The target is a GAF domain-containing protein from a Planctomycetota bacterium, and the sequence here may be just one domain of it. The binding site consists mostly of beta strands and their adjoining loops.

Target sequence: MILQANLPTYHAVEQFVLSTLCEAERLDTGSTPMFAMPLTRSGQVCGLLFEIQGPRRLRKQAVWTPEENRILFYDASGRRYLEARLSQGPGVSELRQRLGASTNAA

Starting minibinder, 84 residues: MTREIKILLIYKDPDGDEYLKNFTVEVPEDADKATIKDKVREVFEDFVEKNPGITVEVSLGGNPGTTEEDEDAILEVFEEVQRR

The predicted pose of the binder on its target:
Amino acid sequence: MILQANLPTYHAVEQFVLSTLCEAERLDTGSTPMFAMPLTRSGQVCGLLFEIQGPRRLRKQAVWTPEENRILFYDASGRRYLEARLSQGPGVSELRQRLGASTNAA
Amino acid sequence: MTREIKILLIYKDPDGDEYLKNFTVEVPEDADKATIKDKVREVFEDFVEKNPGITVEVSLGGNPGTTEEDEDAILEVFEEVQRR
């Protein structure tokens, strides 16, 4: 399934991902923790992995690649069930700045 | 002392369905490339044996400290194992 989204800020991306991962499980976004982990290529951040942790060890993940302007959503078994194509989204440079000195410092 | 290398694998099964799988591999901090490849190979060979016919589309380093050498080791193993 493919949908379009306009997510001009990092916070908009976070809220969209949280709500989308929670919706299929009928989870409350206010009570479902979500974590983000940087994804790297050639020592540089290229995206984020988001993961929610729900009841009974439920885990669902989404992968955001700013250069491709899309977010891929995976169900609890790891199967992709949704692609969001971003009409607007933060760039990879903005993501790198937000995460601090993770670039070329290695 | 050890460090973790996190690998994000995106792959397709024989039916064309796409999946995400995370691996975490522990290596000595002073591990050379050959040692890194051995550790990654153990995990990936086991995965491929249990999931025959998969096609790997993307593999990404999963944390900020992943070096070019780590990435080279990971990519080399993925190529070697898929080609048998």

All structures and outcomes here are model predictions, and none comes from an experiment. Each round makes swaps in the binder and compares the result with the reference, the best design so far.

Round 1 is Leu20Ile + Glu68Pro. Leu20 lies against target Gln61, Val63 and Tyr74 and pairs its backbone with Gly78, while Glu68 rests on target Ser42. The pair is expected to help and becomes the reference. Ile20 keeps the pairing and settles against target Tyr74 and Gly78, and Pro68 only grazes Gly43. Isoleucine's preference for strands may contribute, but neither swap is isolated.

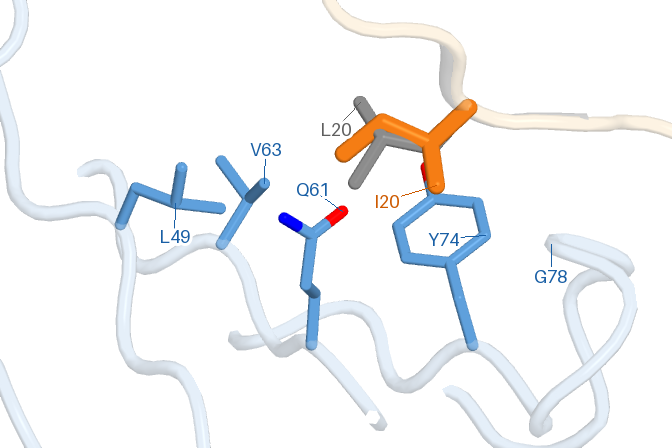
Leu20Ile near target Gln61, Val63, Tyr74 and Gly78, with the old side chain gray, the new one orange and target residues blue. Dashes in these pictures mark polar contacts in a single prediction; a bond that most other predictions lack is treated as absent in the text.

Round 2 tries Tyr19Leu + Leu60Lys. Tyr19 covers target Gly78 and Arg79, and Leu60 contacts target Leu39 and Arg41. The prediction hardly moves, so the reference stays. Leu19 keeps the same partners, while Lys60 gives up most of its contact. A new salt bridge from binder Asp13 to target Arg79 may offset that loss.

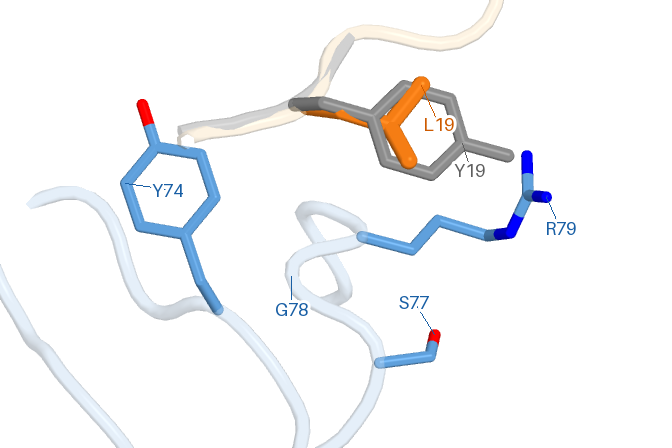
Tyr19Leu beside target Tyr74, Gly78 and Arg79.

Round 3 combines Tyr19Phe + Glu71Phe. Tyr19 sits as before, and Glu71 leans on target Arg41 while hydrogen-bonding to Thr40 and the backbone of Ser42 and Gly43. This is expected to hurt badly. Phe19 retains its contacts, but Phe71 keeps only target Arg41. Losing the carboxylate that holds the target's turn is the likelier cause.

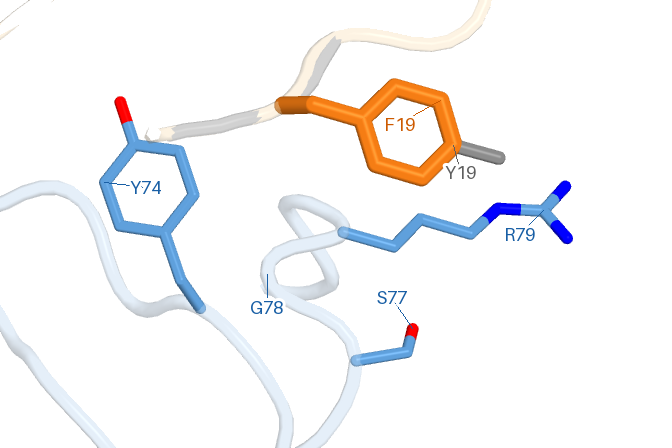
Tyr19Phe beside target Tyr74, Gly78 and Arg79.

Round 4 makes one swap, Gly61Glu, where the glycine's backbone hydrogen-bonds to target Thr40. No real change is expected, and it is not kept. Glu61 forms a salt bridge with target Arg41, but the Thr40 bonds and binder Leu60's packing disappear, so the trade seems to be even.

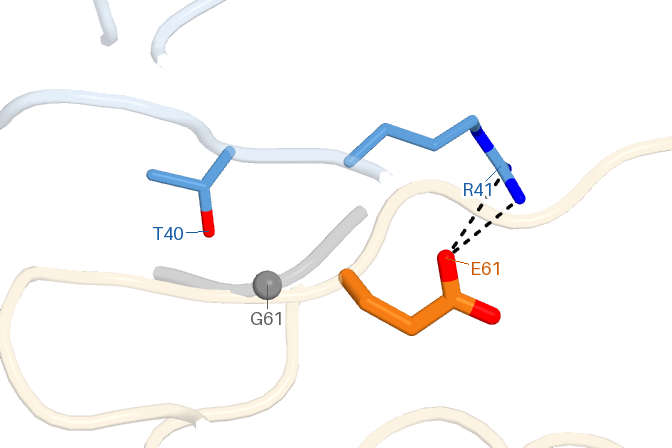
Gly61Glu with target Thr40 and Arg41.

Round 5 brings Glu18Tyr + Asn63Asp. Glu18 hydrogen-bonds to target Tyr74 and holds Arg80 through backbone pairing, packing and a salt bridge. Asn63 just brushes target Pro38 and Thr40. These swaps are expected to hurt severely, and the binder can no longer be placed reliably. Removing the acid opposite target Arg80 is the natural suspect, though Asp63 could contribute.

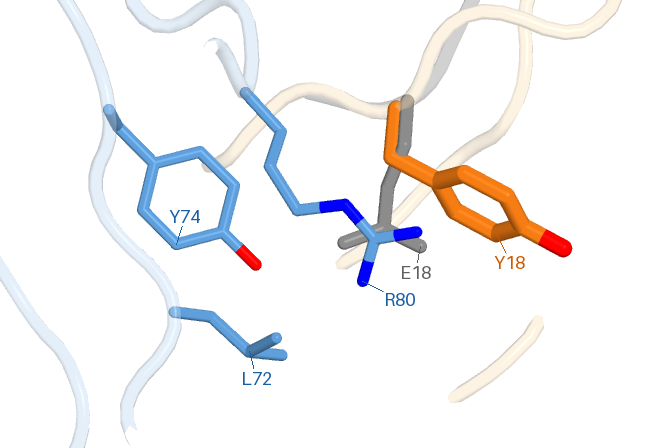
Glu18Tyr overlaid on the reference pose, near target Leu72, Tyr74 and Arg80.

Round 6 tests Ser59Tyr, at a serine on the binder's third strand that scarcely reaches target Arg41. The swap is expected to help, giving a new reference. Tyr59 lies against target Leu39, Arg41 and Cys46, probably covering surface that serine leaves open. Its neighbors adjust too: binder Leu60 takes over backbone pairing with target Thr40, and binder Glu57 gains a salt bridge to Arg41.

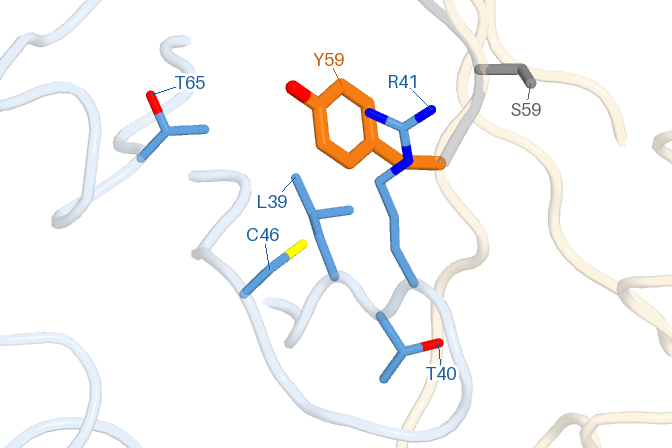
Ser59Tyr among target Leu39, Thr40, Arg41, Cys46 and Thr65.

Round 7 pairs Tyr59Leu + Gly61Trp. Tyr59 has the contacts just described, and Gly61 now skims target Met37, Pro38 and Leu39. The result is about level, and the reference stands. Leu59 offers only a backbone hydrogen bond to target Arg41, but Trp61 pairs with and rests on Thr40, and binder Leu60 regains its packing. These gains plausibly make up for the missing tyrosine.

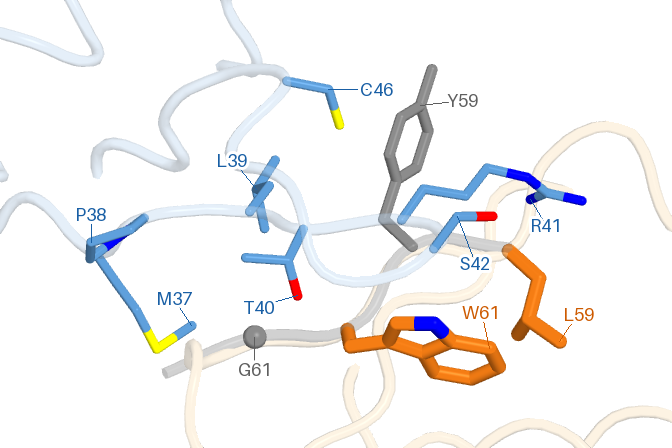
Tyr59Leu + Gly61Trp along target Met37 to Ser42 and Cys46.

Round 8 is Leu8Ile + Thr66Ile. Leu8 meets target Leu39 and Leu49, whereas Thr66 has no lasting contact. The outcome is essentially neutral, so neither is kept. Ile8 adds target Met37 and Ile66 stays clear of the target, suggesting that this greasy patch accepts either isomer at position 8.

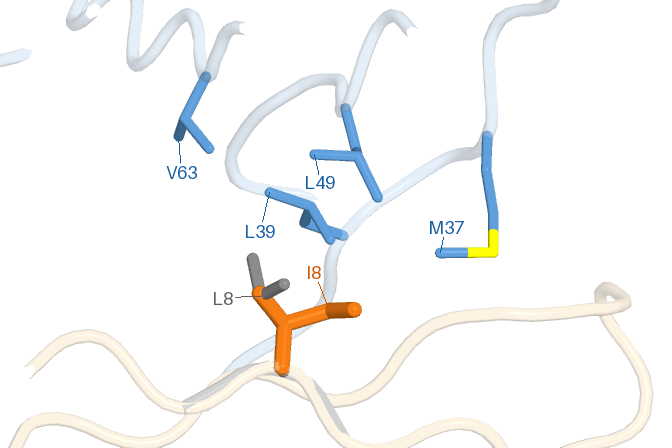
Leu8Ile facing target Met37, Leu39, Leu49 and Val63.

Round 9 introduces Ile10Leu + Gly62Glu. Ile10 touches target Val63, and Gly62 pairs its backbone with target Pro38. Together they are expected to help, and both carry forward. Leu10 shifts to target Tyr74, while Glu62 trades the backbone bond for packing against Met37 and Pro38. Binder Ile20 also picks up target Gln61. Better packing at either end of the site could explain the gain.

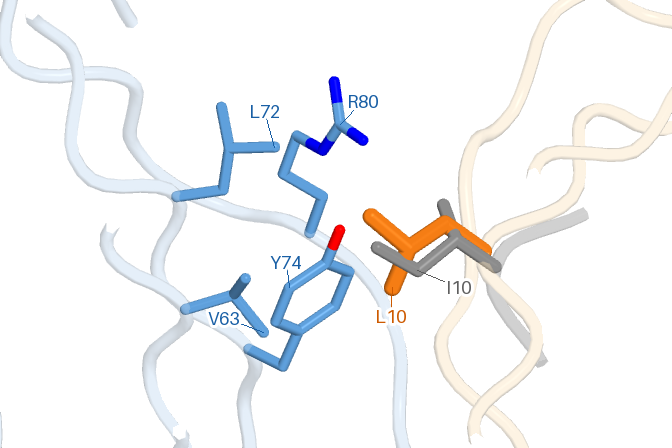
Ile10Leu near target Val63, Leu72, Tyr74 and Arg80.

Round 10 tries Glu18Leu + Leu75Glu. Glu18 still holds target Arg80, and Leu75 makes only glancing contact with target Arg41. The combination is expected to hurt greatly, leaving no dependable binding arrangement. Leucine cannot form the salt bridge, although the new charge at binder position 75 may also matter.

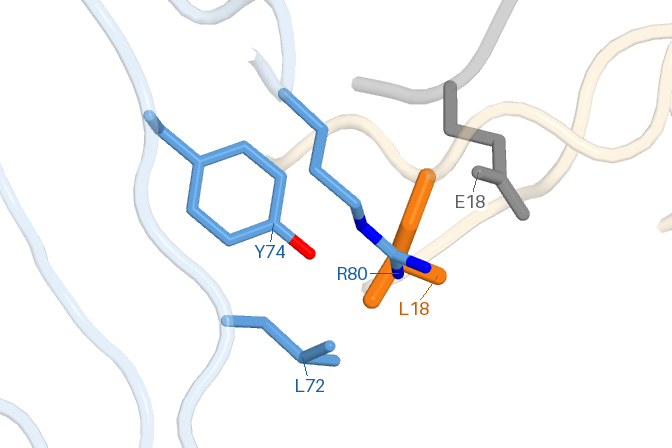
Glu18Leu overlaid on the reference pose, near target Leu72, Tyr74 and Arg80.

Round 11 takes Glu18Leu + Val58Leu. Glu18 is paired with target Arg80, and Val58's backbone hydrogen-bonds to target Arg41. Again the swaps are expected to hurt heavily, and the binder's position becomes uncertain. Leucine could make the same backbone bond as valine, which points toward position 18.

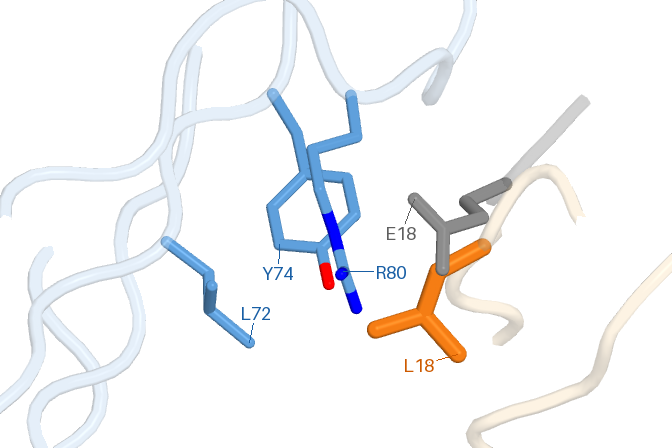
Glu18Leu superimposed on the reference pose, beside target Leu72, Tyr74 and Arg80.

Round 12 uses Glu18Leu + Phe44Tyr, changing the partner of target Arg80 and a helix residue with no stable target contact. The predicted loss is large here too, with no trustworthy complex. Tyr44 might disturb the binder's fold, but the recurring Glu18Leu is a simpler explanation.

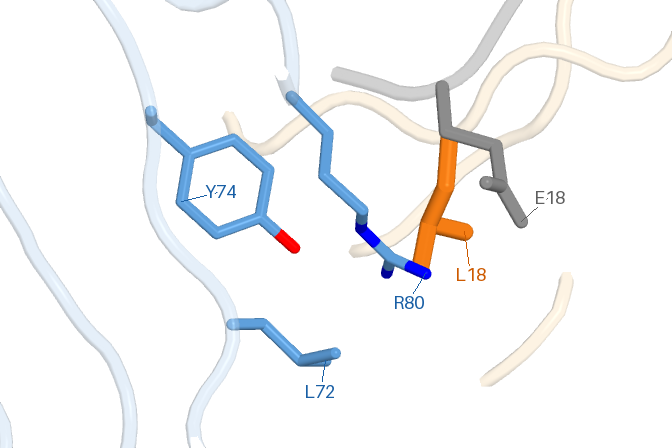
Glu18Leu placed in the reference pose, with target Leu72, Tyr74 and Arg80.

Round 13 is Ile20Tyr + Glu62Ile. Ile20 nestles against target Gln61, Tyr74 and Gly78, and Glu62 against target Met37 and Pro38. This pair is expected to hurt a great deal. Tyr20 reaches target Leu49, and Ile62 contacts Pro38 and Thr40. Meanwhile, binder Leu8 loses target Leu49, and binder Asn22 and Val58 lose hydrogen bonds to target Gln61 and Arg41. The ring may crowd its neighbors, though Ile62 cannot be cleared.

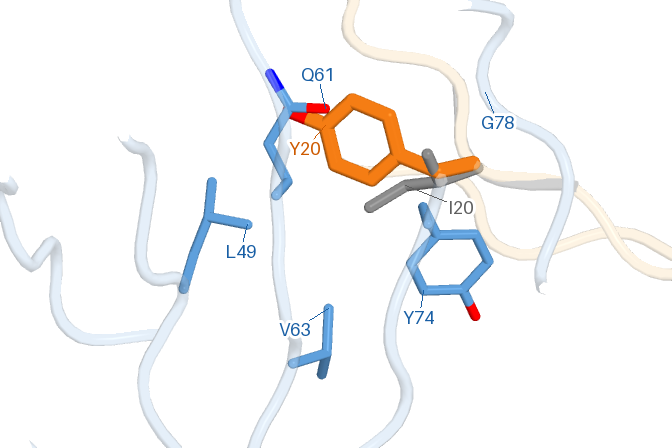
Ile20Tyr among target Leu49, Gln61, Val63, Tyr74 and Gly78.

Round 14 combines Ile20Leu + Tyr59Lys. Ile20 sits as before, and Tyr59 spans target Leu39, Arg41, Cys46 and Thr65. The change is expected to hurt and is dropped. Leu20 recovers its original partners, Lys59 touches only target Leu39 and Val63, and binder Leu10 loses target Tyr74. Replacing a broad ring with a positive charge near target Arg41 probably costs something, but Leu20 may share the blame.

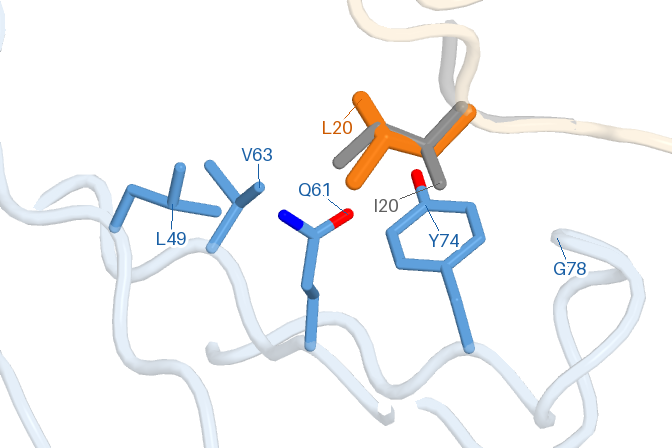
Ile20Leu among target Leu49, Gln61, Val63, Tyr74 and Gly78.

Round 15 tests Glu18Leu alone, at the residue salt-bridged to target Arg80. It is expected to hurt drastically, and no credible placement emerges. This swap is therefore enough to account for rounds 10 to 12, most likely because the charge pair anchors the binder's second strand.

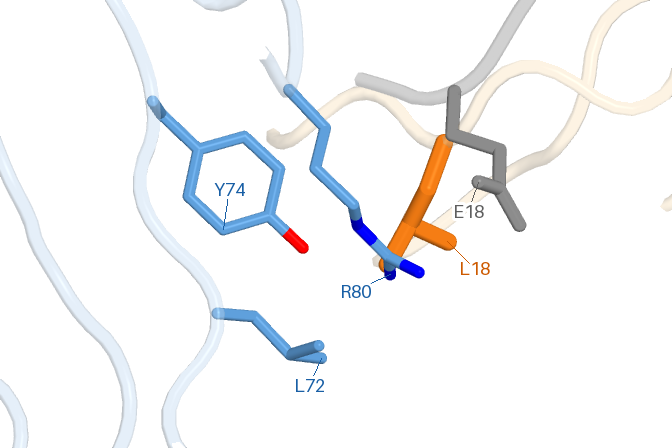
Glu18Leu modelled onto the reference pose, next to target Leu72, Tyr74 and Arg80.

Round 16 makes Leu60Phe + Gly61Ile. Leu60 pairs its backbone with target Thr40, and Gly61 only skirts target Met37 through Thr40. The swaps are expected to help, and both are kept. Phe60 preserves the pairing and adds side-chain contact with target Thr40, while Ile61 reaches Met37 and Leu49. Binder Glu62 also bonds to the backbone of target Pro38. Added hydrophobic burial is a plausible reason, though the credit cannot be divided.

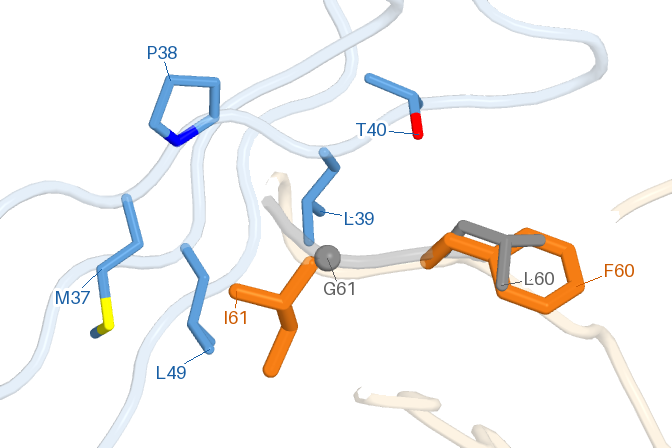
Leu60Phe + Gly61Ile against target Met37, Pro38, Leu39, Thr40 and Leu49.

The best design carries Ile10Leu + Leu20Ile + Ser59Tyr + Leu60Phe + Gly61Ile + Gly62Glu + Glu68Pro. It is predicted to be far better than the start, and its modelled interface is confident.

Final sequence: MTREIKILLLYKDPDGDEYIKNFTVEVPEDADKATIKDKVREVFEDFVEKNPGITVEVYFIENPGTTPEDEDAILEVFEEVQRR

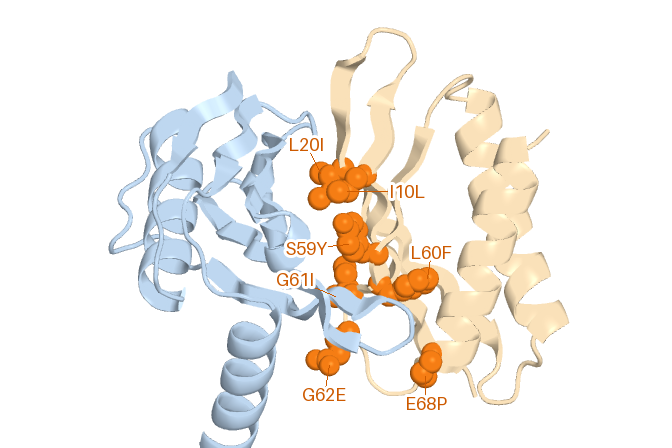
The final complex, with the target pale blue, the binder pale orange and the changed side chains as orange spheres.

For this target, the predictions favor a binder that pairs its backbone along both sides of the site: positions 18 and 20 with target Arg80 and Gly78, and positions 60 and 62 with target Thr40 and Pro38. The clearest side-chain preference is glutamate at binder position 18, opposite target Arg80. Tyrosine at 59, over target Leu39, Arg41 and Cys46, is the only gain shown by a lone swap. Evidence from paired swaps favors aliphatic residues at binder positions 8, 10, 20 and 61, facing the target's methionine, leucines and Tyr74. It also favors phenylalanine at 60 and glutamate at 71, the latter bonding to the target's Ser42 and Gly43 turn.

Above all, the predictions argue against losing the acid at binder position 18. Less certainly, they disfavor aromatic rings at 20 and 71 and lysine at 59, and they show no benefit from a new salt bridge that comes at the cost of backbone pairing and packing.